Client: The target is a DUF493 domain-containing protein from Gammaproteobacteria: MNSKTPPDQTCSQDGFDLIDYPCDFAFKALCRVDKSAAESASEVMRQLVLAHVPESSLIETHVNQSRTGKFESVTLTVHLTAREELEAIYRSVSASPLVVMTL

The starting antibody Fv, numbered sequentially along each chain, is: VH: QVQLVQSGAEVKKPGASVKVSCKASGYTFTLDKIHWVRQAPGQGLEWMGWILFFIGLTNFAQIFQGRVTLTRDTSISTAYMDLNRLKSDDTAVYYCARTPPGGSDEVGPGLDVWGAGTTVTVSS VL: DIQMTQSPSSLSASVGDRVTITCQASQDVIKYLNWYQQQPGKAPKLLIYDASKLHTGVPSRFSGSGSGTDFTFTISSLQPEDIGTYYCQQAMGGRTFGGGTKLEIK

In silico complex, binder last:
């Protein structure tokens, strides 16, 4: 089995393929909204990602709020070059007190 | 066909430990969350914890913190649940179940594939 | 910890009846609420995820609704093979199951 992924291809997430790097990966987290905080959940999540990858690797940030405004989902699309980046971002995001769960 | 194959029944004495395995059959775990759920005789379902297979991150129910260890071997697509300091009320069927990999397509925390269960009996 | 209160604990109904089971979460779980069926001697099976979405292969007589803290599971026309115990499960903080509802045919 030859694992060939063209540059800038979306990482596989269906559970039947190995992840080939480099690839674009969508990290999605459900976060608490704290309107009194200096930084929004999306700003905090971006900072957590950028601790591990260069700014050019953070391709897109997308936010959807819950109906009550108490929660928002933050999606960060990141160009990953190695498993170590995926692992570090997951650990940083999951450890944040703003994150209710990763999606 | 996608299956989770669990190790066989165990009989243990109080104070011992048990290790139950859960192997993917028909596919390979990647970013699946592998959950462990137990059910004592005549009782309901009790969630114990999960491991994010590829990454190794874990999350536990508070009552099991410190007694349960979740591990995995990525080379053989197998997850493990270790429960130590066994008591008689740990007698149960132990299920593994998965949440498929997350992402933009299907993000549901549902447990869509379950193992058949492993009976663990703790008797004095 | 998020507690799930499921009712009724048992239910007896006739083939063709509409069956309704409820779950109440102690905290807002948004839409992250699943429903499972467990037949005797078998592992549970996922029926509904995200409060209202049918899992692949689940008959359309099964449905779910609700959001926040109050959720309802419905079988529109009970069939003989629907006997078993039904569980809700919140999937927002921990993965707490409801106490279960044992469904029997009259």
């Amino acid at each position: 089995m030859n694992s060939k992924t063209p540059p800038d291809q979306t990482c596989s997430q269906d559970g039947f393929d190995l992840i080939d790097y480099p690839c674009d990966f969508a990290f999605k987290a459900l976060c608490r909204v704290d309107k009194s905080a200096a930084e929004s959940a999306s700003e905090v999540m971006r900072q957590l990602v950028l601790a591990h990858v260069p700014e050019s690797s953070l391709i897109e940030t997308h936010v959807n709020q819950s109906r009550t405004g108490k929660f928002e989902s933050v999606t960060l699309t990141v160009h990953l070059t190695a498993r170590e980046e995926l692992e570090a971002i997951y650990r940083s995001v999951s450890a944040s007190p703003l994150v209710v769960m990763t999606l | 066909q996608v299956q989770l194959v669990q190790s066989g029944a165990e009989v243990k004495k109080p104070g011992a430990s048990v290790k139950v395995s859960c192997k993917a059959s028909g596919y390979t775990f990647t970013l699946d969350k592998i959950h462990w759920v137990r059910q004592a005789p005549g009782q309901g379902l009790e969630w114990m914890g999960w491991i994010l297979f590829f990454i190794g991150l874990t999350n536990f129910a508070q009552i099991f913190q410190g007694r349960v260890t979740l591990t995995r071997d990525t080379s053989i697509s197998t997850a493990y649940m270790d429960l130590n300091r066994l008591k008689s009320d740990d007698t149960a069927v132990y299920y593994c179940a998965r949440t498929p990999p997350g992402g933009s397509d299907e993000v549901g925390p549902g447990l869509d594939v379950w193992g058949a269960g492993t009976t663990v009996t703790v008797s004095s | 910890d998020i507690q799930m209160t499921q009712s009724p604990s048992s239910l007896s109904a006739s083939v063709g009846d509409r069956v309704t089971i409820t779950c109440q979460a102690s905290q807002d779980v948004i839409k992250y609420l699943n429903w499972y069926q467990q037949q005797p001697g078998k592992a549970p099976k996922l029926l509904i995820y995200d409060a209202s979405k049918l899992h692949t292969g689940v008959p359309s007589r099964f449905s779910g609704s609700g959001s926040g803290t109050d959720f309802t599971f419905t079988i529109s026309s009970l069939q003989p093979e629907d006997i078993g115990t039904y569980y809700c499960q919140q999937a927002m903080g921990g993965r707490t199951f409801g106490g279960g509802t044992k469904l029997e045919i009259k």

Consultant: Every structure and effect described here comes from a computer prediction, not a measurement.

Client: The first design is light M92Y, in CDR-L3, where methionine packs on target L30, F71 and V100. How would you describe its predicted impact on binding?

Consultant: Strongly negative, most likely. No reliable pose emerges. A rigid, polar-tipped ring may not fit a hydrophobic patch that flexible methionine can follow.

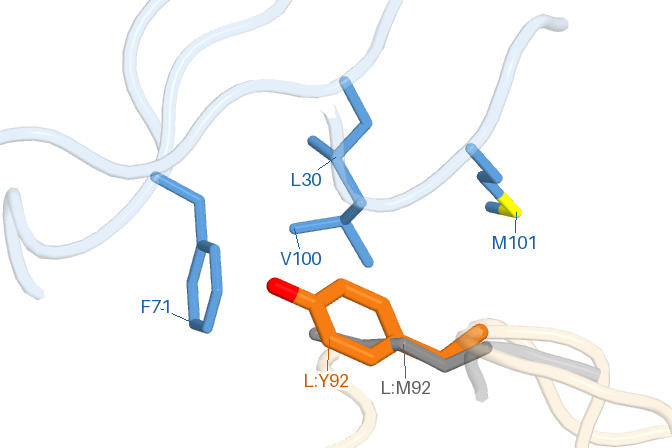
Light M92Y is overlaid on the earlier pose near target L30, F71 and V100, with the old side chain gray, the new one orange and target residues blue. Each close-up shows one of several predicted models, with close polar atoms joined by dashes; some don't hold up in repeat predictions, and the text doesn't count them.

Client: Heavy I55, in CDR-H2, lies against target E87 and Y90 and makes a backbone hydrogen bond with R91. What verdict would you give I55E?

Consultant: Very unfavourable; predicted binding drops sharply, and the binder's placement becomes uncertain. Glutamate probably spoils the hydrophobic packing while bringing a like charge near target E87.

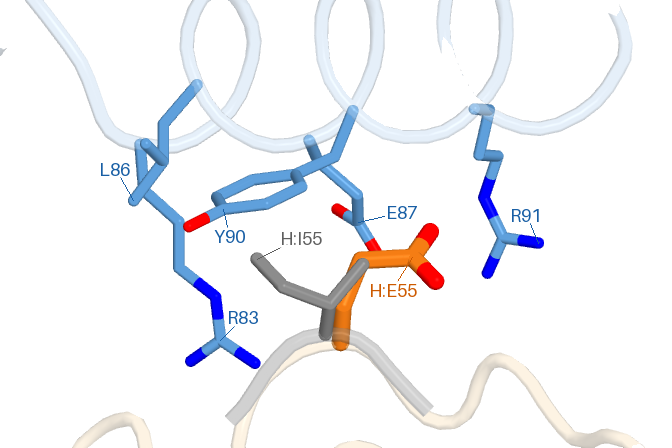
Heavy I55E is overlaid on the earlier pose near target E87, Y90 and R91.

Client: Heavy T28, in CDR-H1, only grazes target G15. Does T28S weaken or strengthen the predicted association?

Consultant: Neither, to any clear degree. Serine grazes G15 too, so the missing methyl seems to matter little, although light M92 slips off target L30. The starting design remains the current lead.

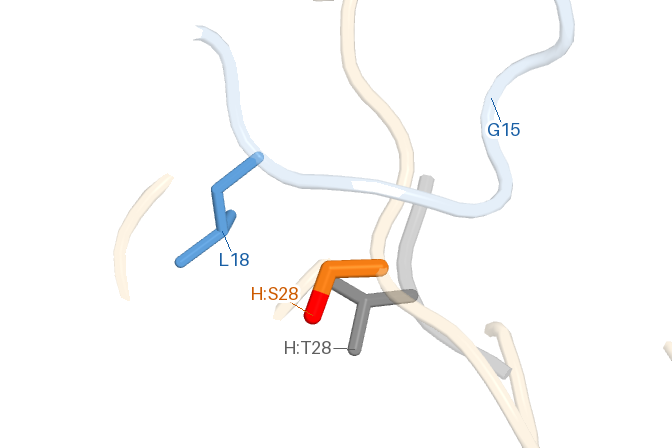
Heavy T28S is shown with target G15 and L18.

Client: Heavy L52, in CDR-H2, rests on target Y90. What impact do you expect from L52I?

Consultant: Negative, most likely. Isoleucine still rests on Y90, so the contacts don't explain the drop. Branching nearer the backbone may fit less comfortably.

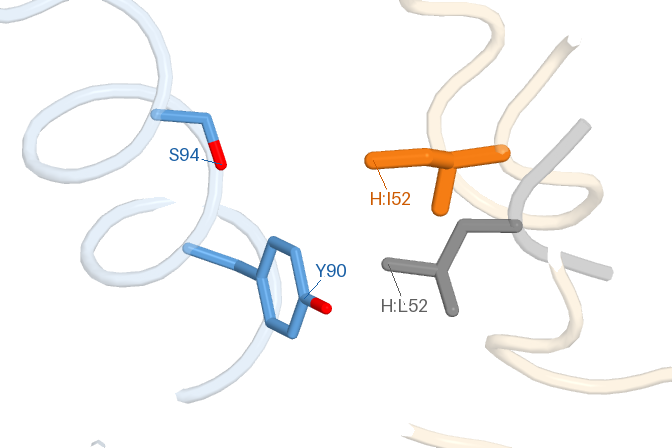
Heavy L52I is shown with target Y90 and S94.

Client: Light D28, in CDR-L1, just brushes target T68 and F71. Your verdict on D28E?

Consultant: Favourable; predicted binding goes up. Glutamate packs against F71, and heavy G103 gains a backbone hydrogen bond with target L103. The extra methylene probably supplies reach without changing the charge. This becomes the current lead.

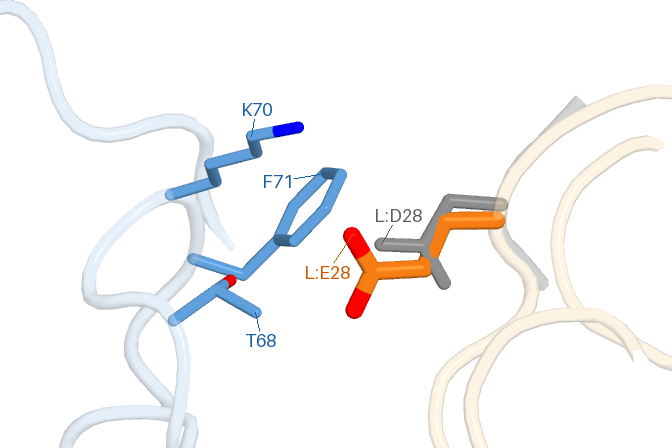
Light D28E is shown with target T68, K70 and F71.

Client: Next is heavy P101Y + heavy E106F + light Y32F. In CDR-H3, P101 touches target Q13 and E106 has no consistent partner; Y32, in CDR-L1, lies on target L30 and M101. Is the modelled association weaker or stronger?

Consultant: Much weaker. Heavy Y101 adds packing on target F25 and L103 and a hydrogen bond to the A26 backbone, heavy F106 finds no partner, and light F32 keeps the tyrosine's contacts. But the pose shifts: heavy L31 leaves target L86, and the hydrogen bonds from heavy K33 to target T102 and heavy G103 to target L103 disappear. No single substitution can be blamed.

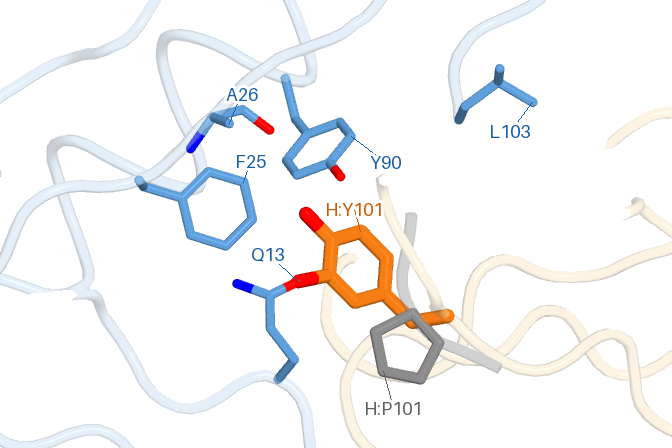
Heavy P101Y is shown with target Q13, F25, A26 and L103.

Client: How would you describe the predicted impact of heavy E106F alone, replacing that unpartnered glutamate?

Consultant: Negative, most likely. The ring reaches target A29, L30, S73 and M101, but the same hydrogen bonds to target T102 and L103 are lost. Accommodating it may pull the binder off those polar anchors.

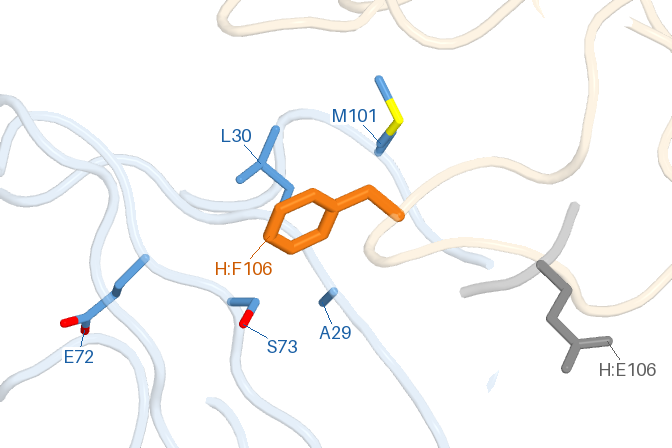
Heavy E106F is shown with target A29, L30, S73 and M101, the old binder overlaid on the new pose.

Client: Consider heavy I55V + light Y32W + light A91L. I55 packs on target E87, Y90 and R91, Y32 on target L30 and M101, and A91, in CDR-L3, skims target M101. What is the verdict?

Consultant: Very unfavourable; predicted binding falls steeply, with no dependable pose. Valine may underfill its site, or the larger light-chain residues may crowd target M101, but these effects can't be separated.

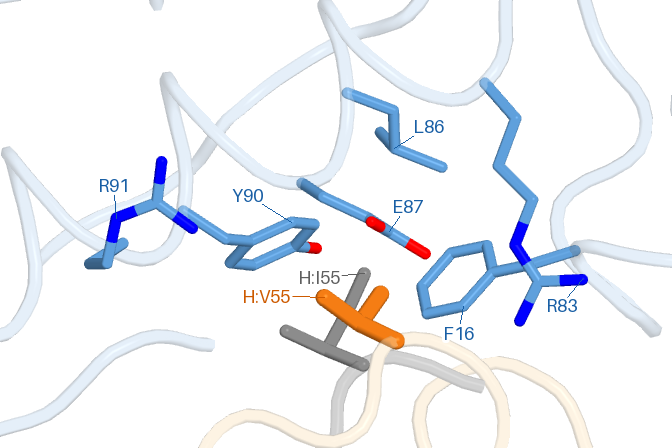
Heavy I55V is shown with target E87, Y90 and R91.

Client: In heavy Y27S + heavy L57Q + light I30F, the old residues contact target G15 from CDR-H1, target R91 from CDR-H2, and target L30 and F71 from CDR-L1, respectively. Does this weaken or strengthen the predicted association?

Consultant: It weakens it greatly, again leaving the placement uncertain. Losing a ring, making a leucine polar or enlarging an isoleucine could each disturb packing, so the cause is unresolved.

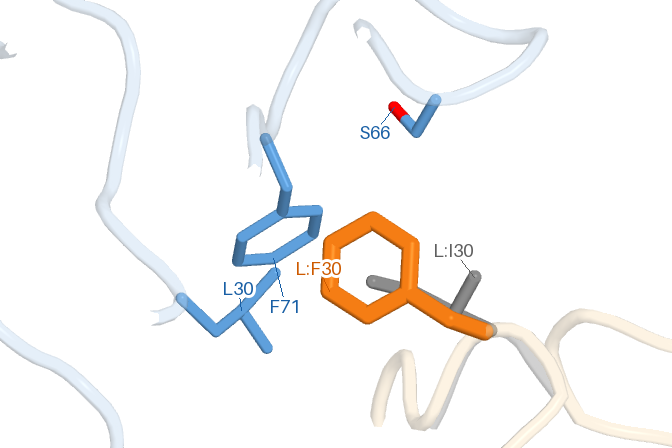
Light I30F is overlaid on the earlier pose near target L30, S66 and F71.

Client: Now heavy K33R + L52F + G108V. K33, in CDR-H1, hydrogen-bonds to target T102, including its backbone; L52 rests on target Y90; G108, in CDR-H3, has no regular contact. What impact is expected?

Consultant: Positive, most likely. R33 still bonds to T102, F52 rests on Y90, and V108 reaches target M101. Heavy D105 gains a backbone hydrogen bond to target K28, and heavy E106 bonds to target S73. Heavy L31 comes off target L86 and Y90, and heavy G103 loses its bond to target L103. The new contacts may outweigh those losses, though no substitution earns individual credit. All three join the current lead.

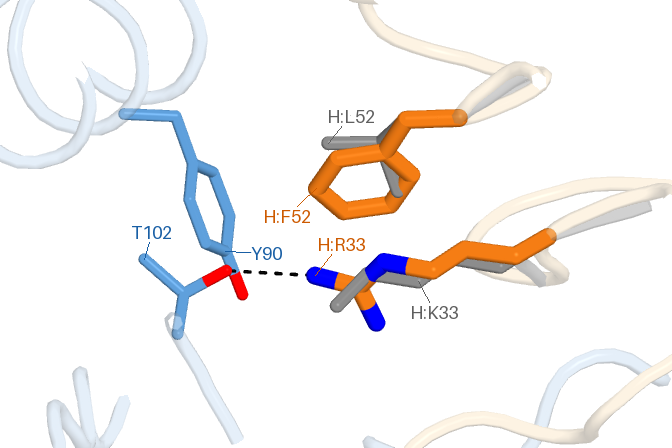
Heavy K33R and L52F are shown with target Y90 and T102.

Client: Heavy G102, in CDR-H3, makes only glancing contact with target Q13 and L103. What verdict would you give G102Q?

Consultant: Favourable; modelled binding rises. Glutamine packs on target K28 and L103 and makes a backbone hydrogen bond with Q13. Heavy E106 gains a salt bridge to target K28, heavy F54 meets target Y90, and heavy T30 moves from target G15 to L18. Heavy D105 loses its bond to K28, and heavy L57 leaves target R91. Glutamine probably fills empty space and steadies the loop. This is now the current lead.

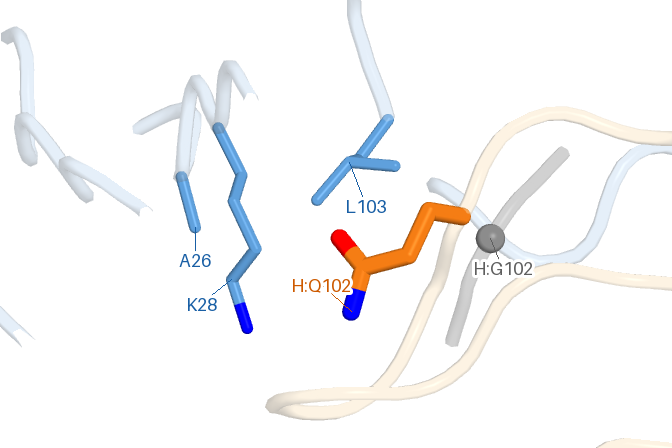
Heavy G102Q is shown with target A26, K28 and L103.

Client: Take heavy P101Y + G103R + E106F, all in CDR-H3. P101 touches target Q13 and G15, G103 grazes Q13, and E106 now pairs with target K28 and hydrogen-bonds to N64 and S73. Is the predicted association weaker or stronger?

Consultant: Weaker. Y101 keeps Q13, R103 bonds with Q13 and K28, and F106 lies across target L30, N64 to S66, E72 and S73. Heavy D105 takes over the bonds to N64 and S73. However, the salt bridge goes and the pose shifts, with heavy V2 and Y27 leaving target F16 and heavy L31 leaving target I19. Together, those losses probably outweigh the gains.

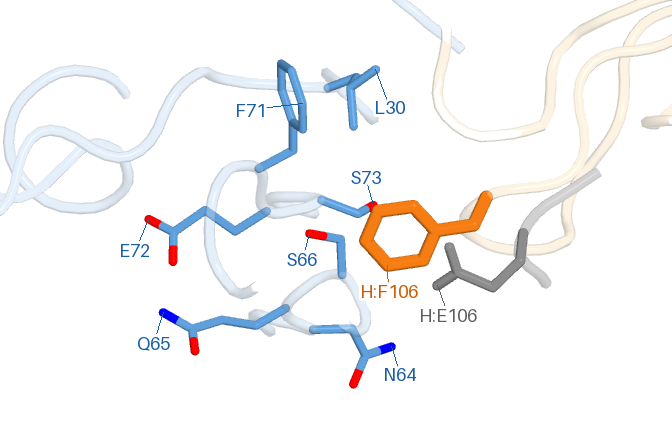
Heavy E106F is shown with target L30, N64, S66 and S73, the old binder overlaid on the new pose.

Client: What predicted impact does heavy E106F have alone, now that the glutamate engages target K28, N64 and S73?

Consultant: Negative, most likely. The ring covers much the same surface and heavy D105 again bonds to N64 and S73, but the salt bridge is gone and heavy R98 stops packing on target F16. Since phenylalanine also hurt before that bridge existed, its bulk may be a problem as well as the lost charge.

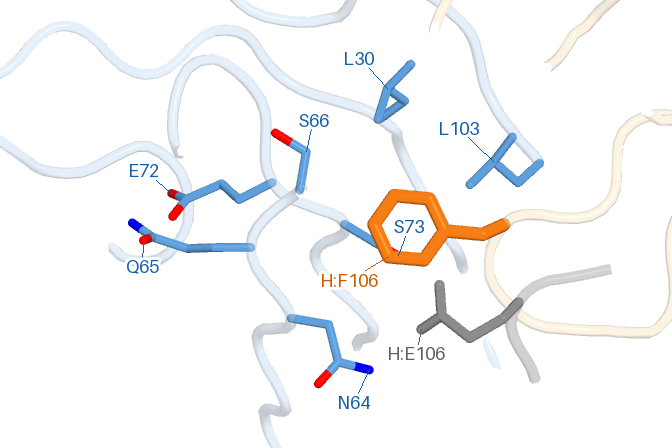
Heavy E106F is shown with target L30, N64, E72 and S73.

Client: And your verdict on heavy P101Y alone, replacing the proline against target Q13 and G15?

Consultant: Unfavourable; predicted binding goes down. Tyrosine only skims target F25, A26, Y90 and L103. Heavy V2 and Y27 leave target F16, and heavy F54 loses its backbone bond with target R83. Compact, rigid proline may hold the loop in a shape that lets those other regions seat.

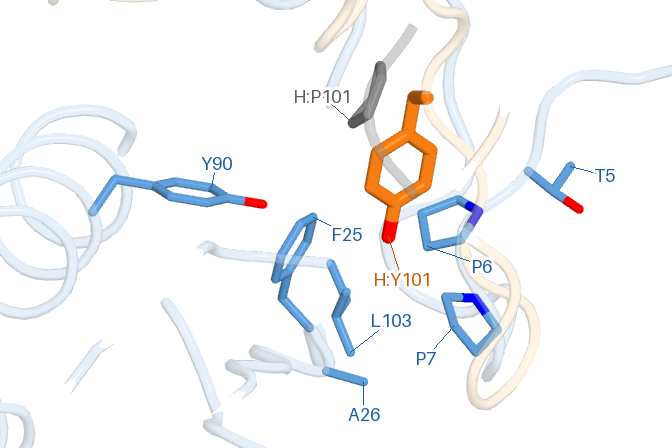
Heavy P101Y is shown with target F25, A26, Y90 and L103.

Client: Does heavy G103R alone, at the glycine grazing target Q13, weaken or strengthen the modelled association?

Consultant: It does neither. Arginine also just grazes Q13, and heavy Y27 picks up target G15. There seems to be room here but little to grip. The current lead stays.

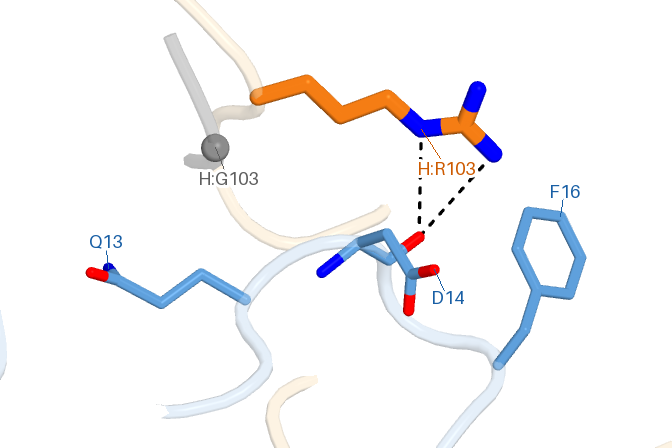
Heavy G103R is shown with target Q13, D14 and F16.

Client: Heavy D105, in CDR-H3, is in marginal contact with target K28. How would you describe the expected impact of D105E?

Consultant: Negligible, most likely. E105 makes a backbone hydrogen bond with K28, while heavy E106 loses its salt bridge to that lysine. The two effects may cancel, and the substitution isn't kept.

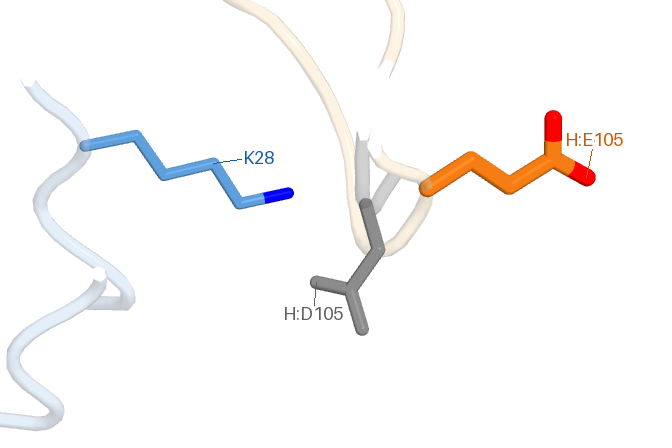
Heavy D105E is shown with target K28.

Client: Heavy T30, in CDR-H1, packs on target L18. What verdict would you give T30I?

Consultant: Unfavourable; predicted binding declines. Isoleucine loses L18 and merely brushes target I19. Despite small gains elsewhere, heavy V2 leaves target F16, heavy L31 leaves I19, and heavy F54 loses its bond with target R83. The larger side chain may unseat this edge of the interface.

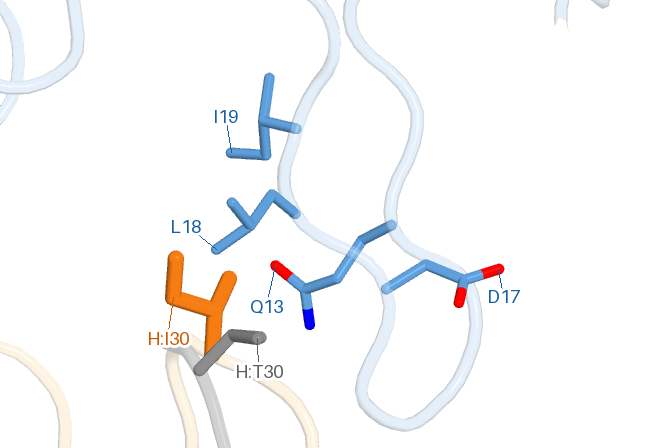
Heavy T30I is shown with target D17, L18 and I19.

Client: Which design comes out best overall?

Consultant: The one carrying light D28E and heavy K33R + L52F + G102Q + G108V. Its interface is confidently modelled, and it is predicted to bind far better than the start: VH: QVQLVQSGAEVKKPGASVKVSCKASGYTFTLDRIHWVRQAPGQGLEWMGWIFFFIGLTNFAQIFQGRVTLTRDTSISTAYMDLNRLKSDDTAVYYCARTPPQGSDEVVPGLDVWGAGTTVTVSS VL: DIQMTQSPSSLSASVGDRVTITCQASQEVIKYLNWYQQQPGKAPKLLIYDASKLHTGVPSRFSGSGSGTDFTFTISSLQPEDIGTYYCQQAMGGRTFGGGTKLEIK

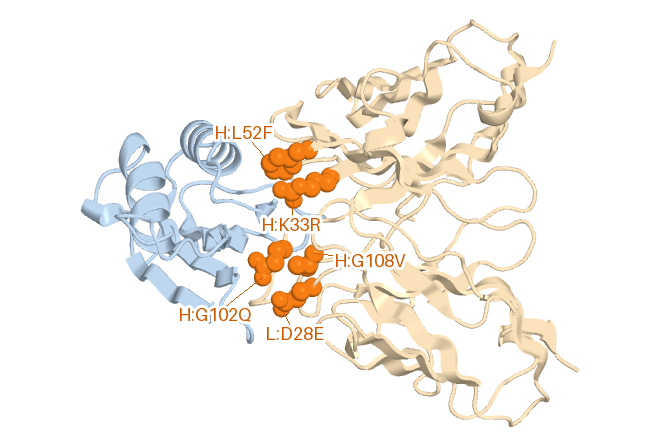
The final complex is shown with the target pale blue, the binder pale orange and the side chains that differ from the start as orange spheres.

Client: What does this target want from a binder?

Consultant: The predictions favour well-fitted hydrophobic side chains on three patches. Light I30, Y32 and M92 cover target L30, F71 and M101, with flexible methionine preferred to tyrosine at 92. Heavy F52, F54 and I55 cover the helix around target Y90. Heavy V2, Y27, T30 and L31 meet target F16, L18 and I19, with threonine preferred to isoleucine at 30.

They also favour polar residues with enough reach: light E28, which ends up hydrogen-bonded to target T68; heavy Q102 against target K28 and L103; heavy E106 engaging target K28, N64 and S73; and a donor at heavy 33 for target T102. Heavy 28, 103 and 105 tolerate the substitutions tried, without clear gain.

They argue against glutamate at heavy 55, isoleucine at heavy 52, and the aromatic rings tried at heavy 101 and 106, where new contacts repeatedly come at the expense of established ones.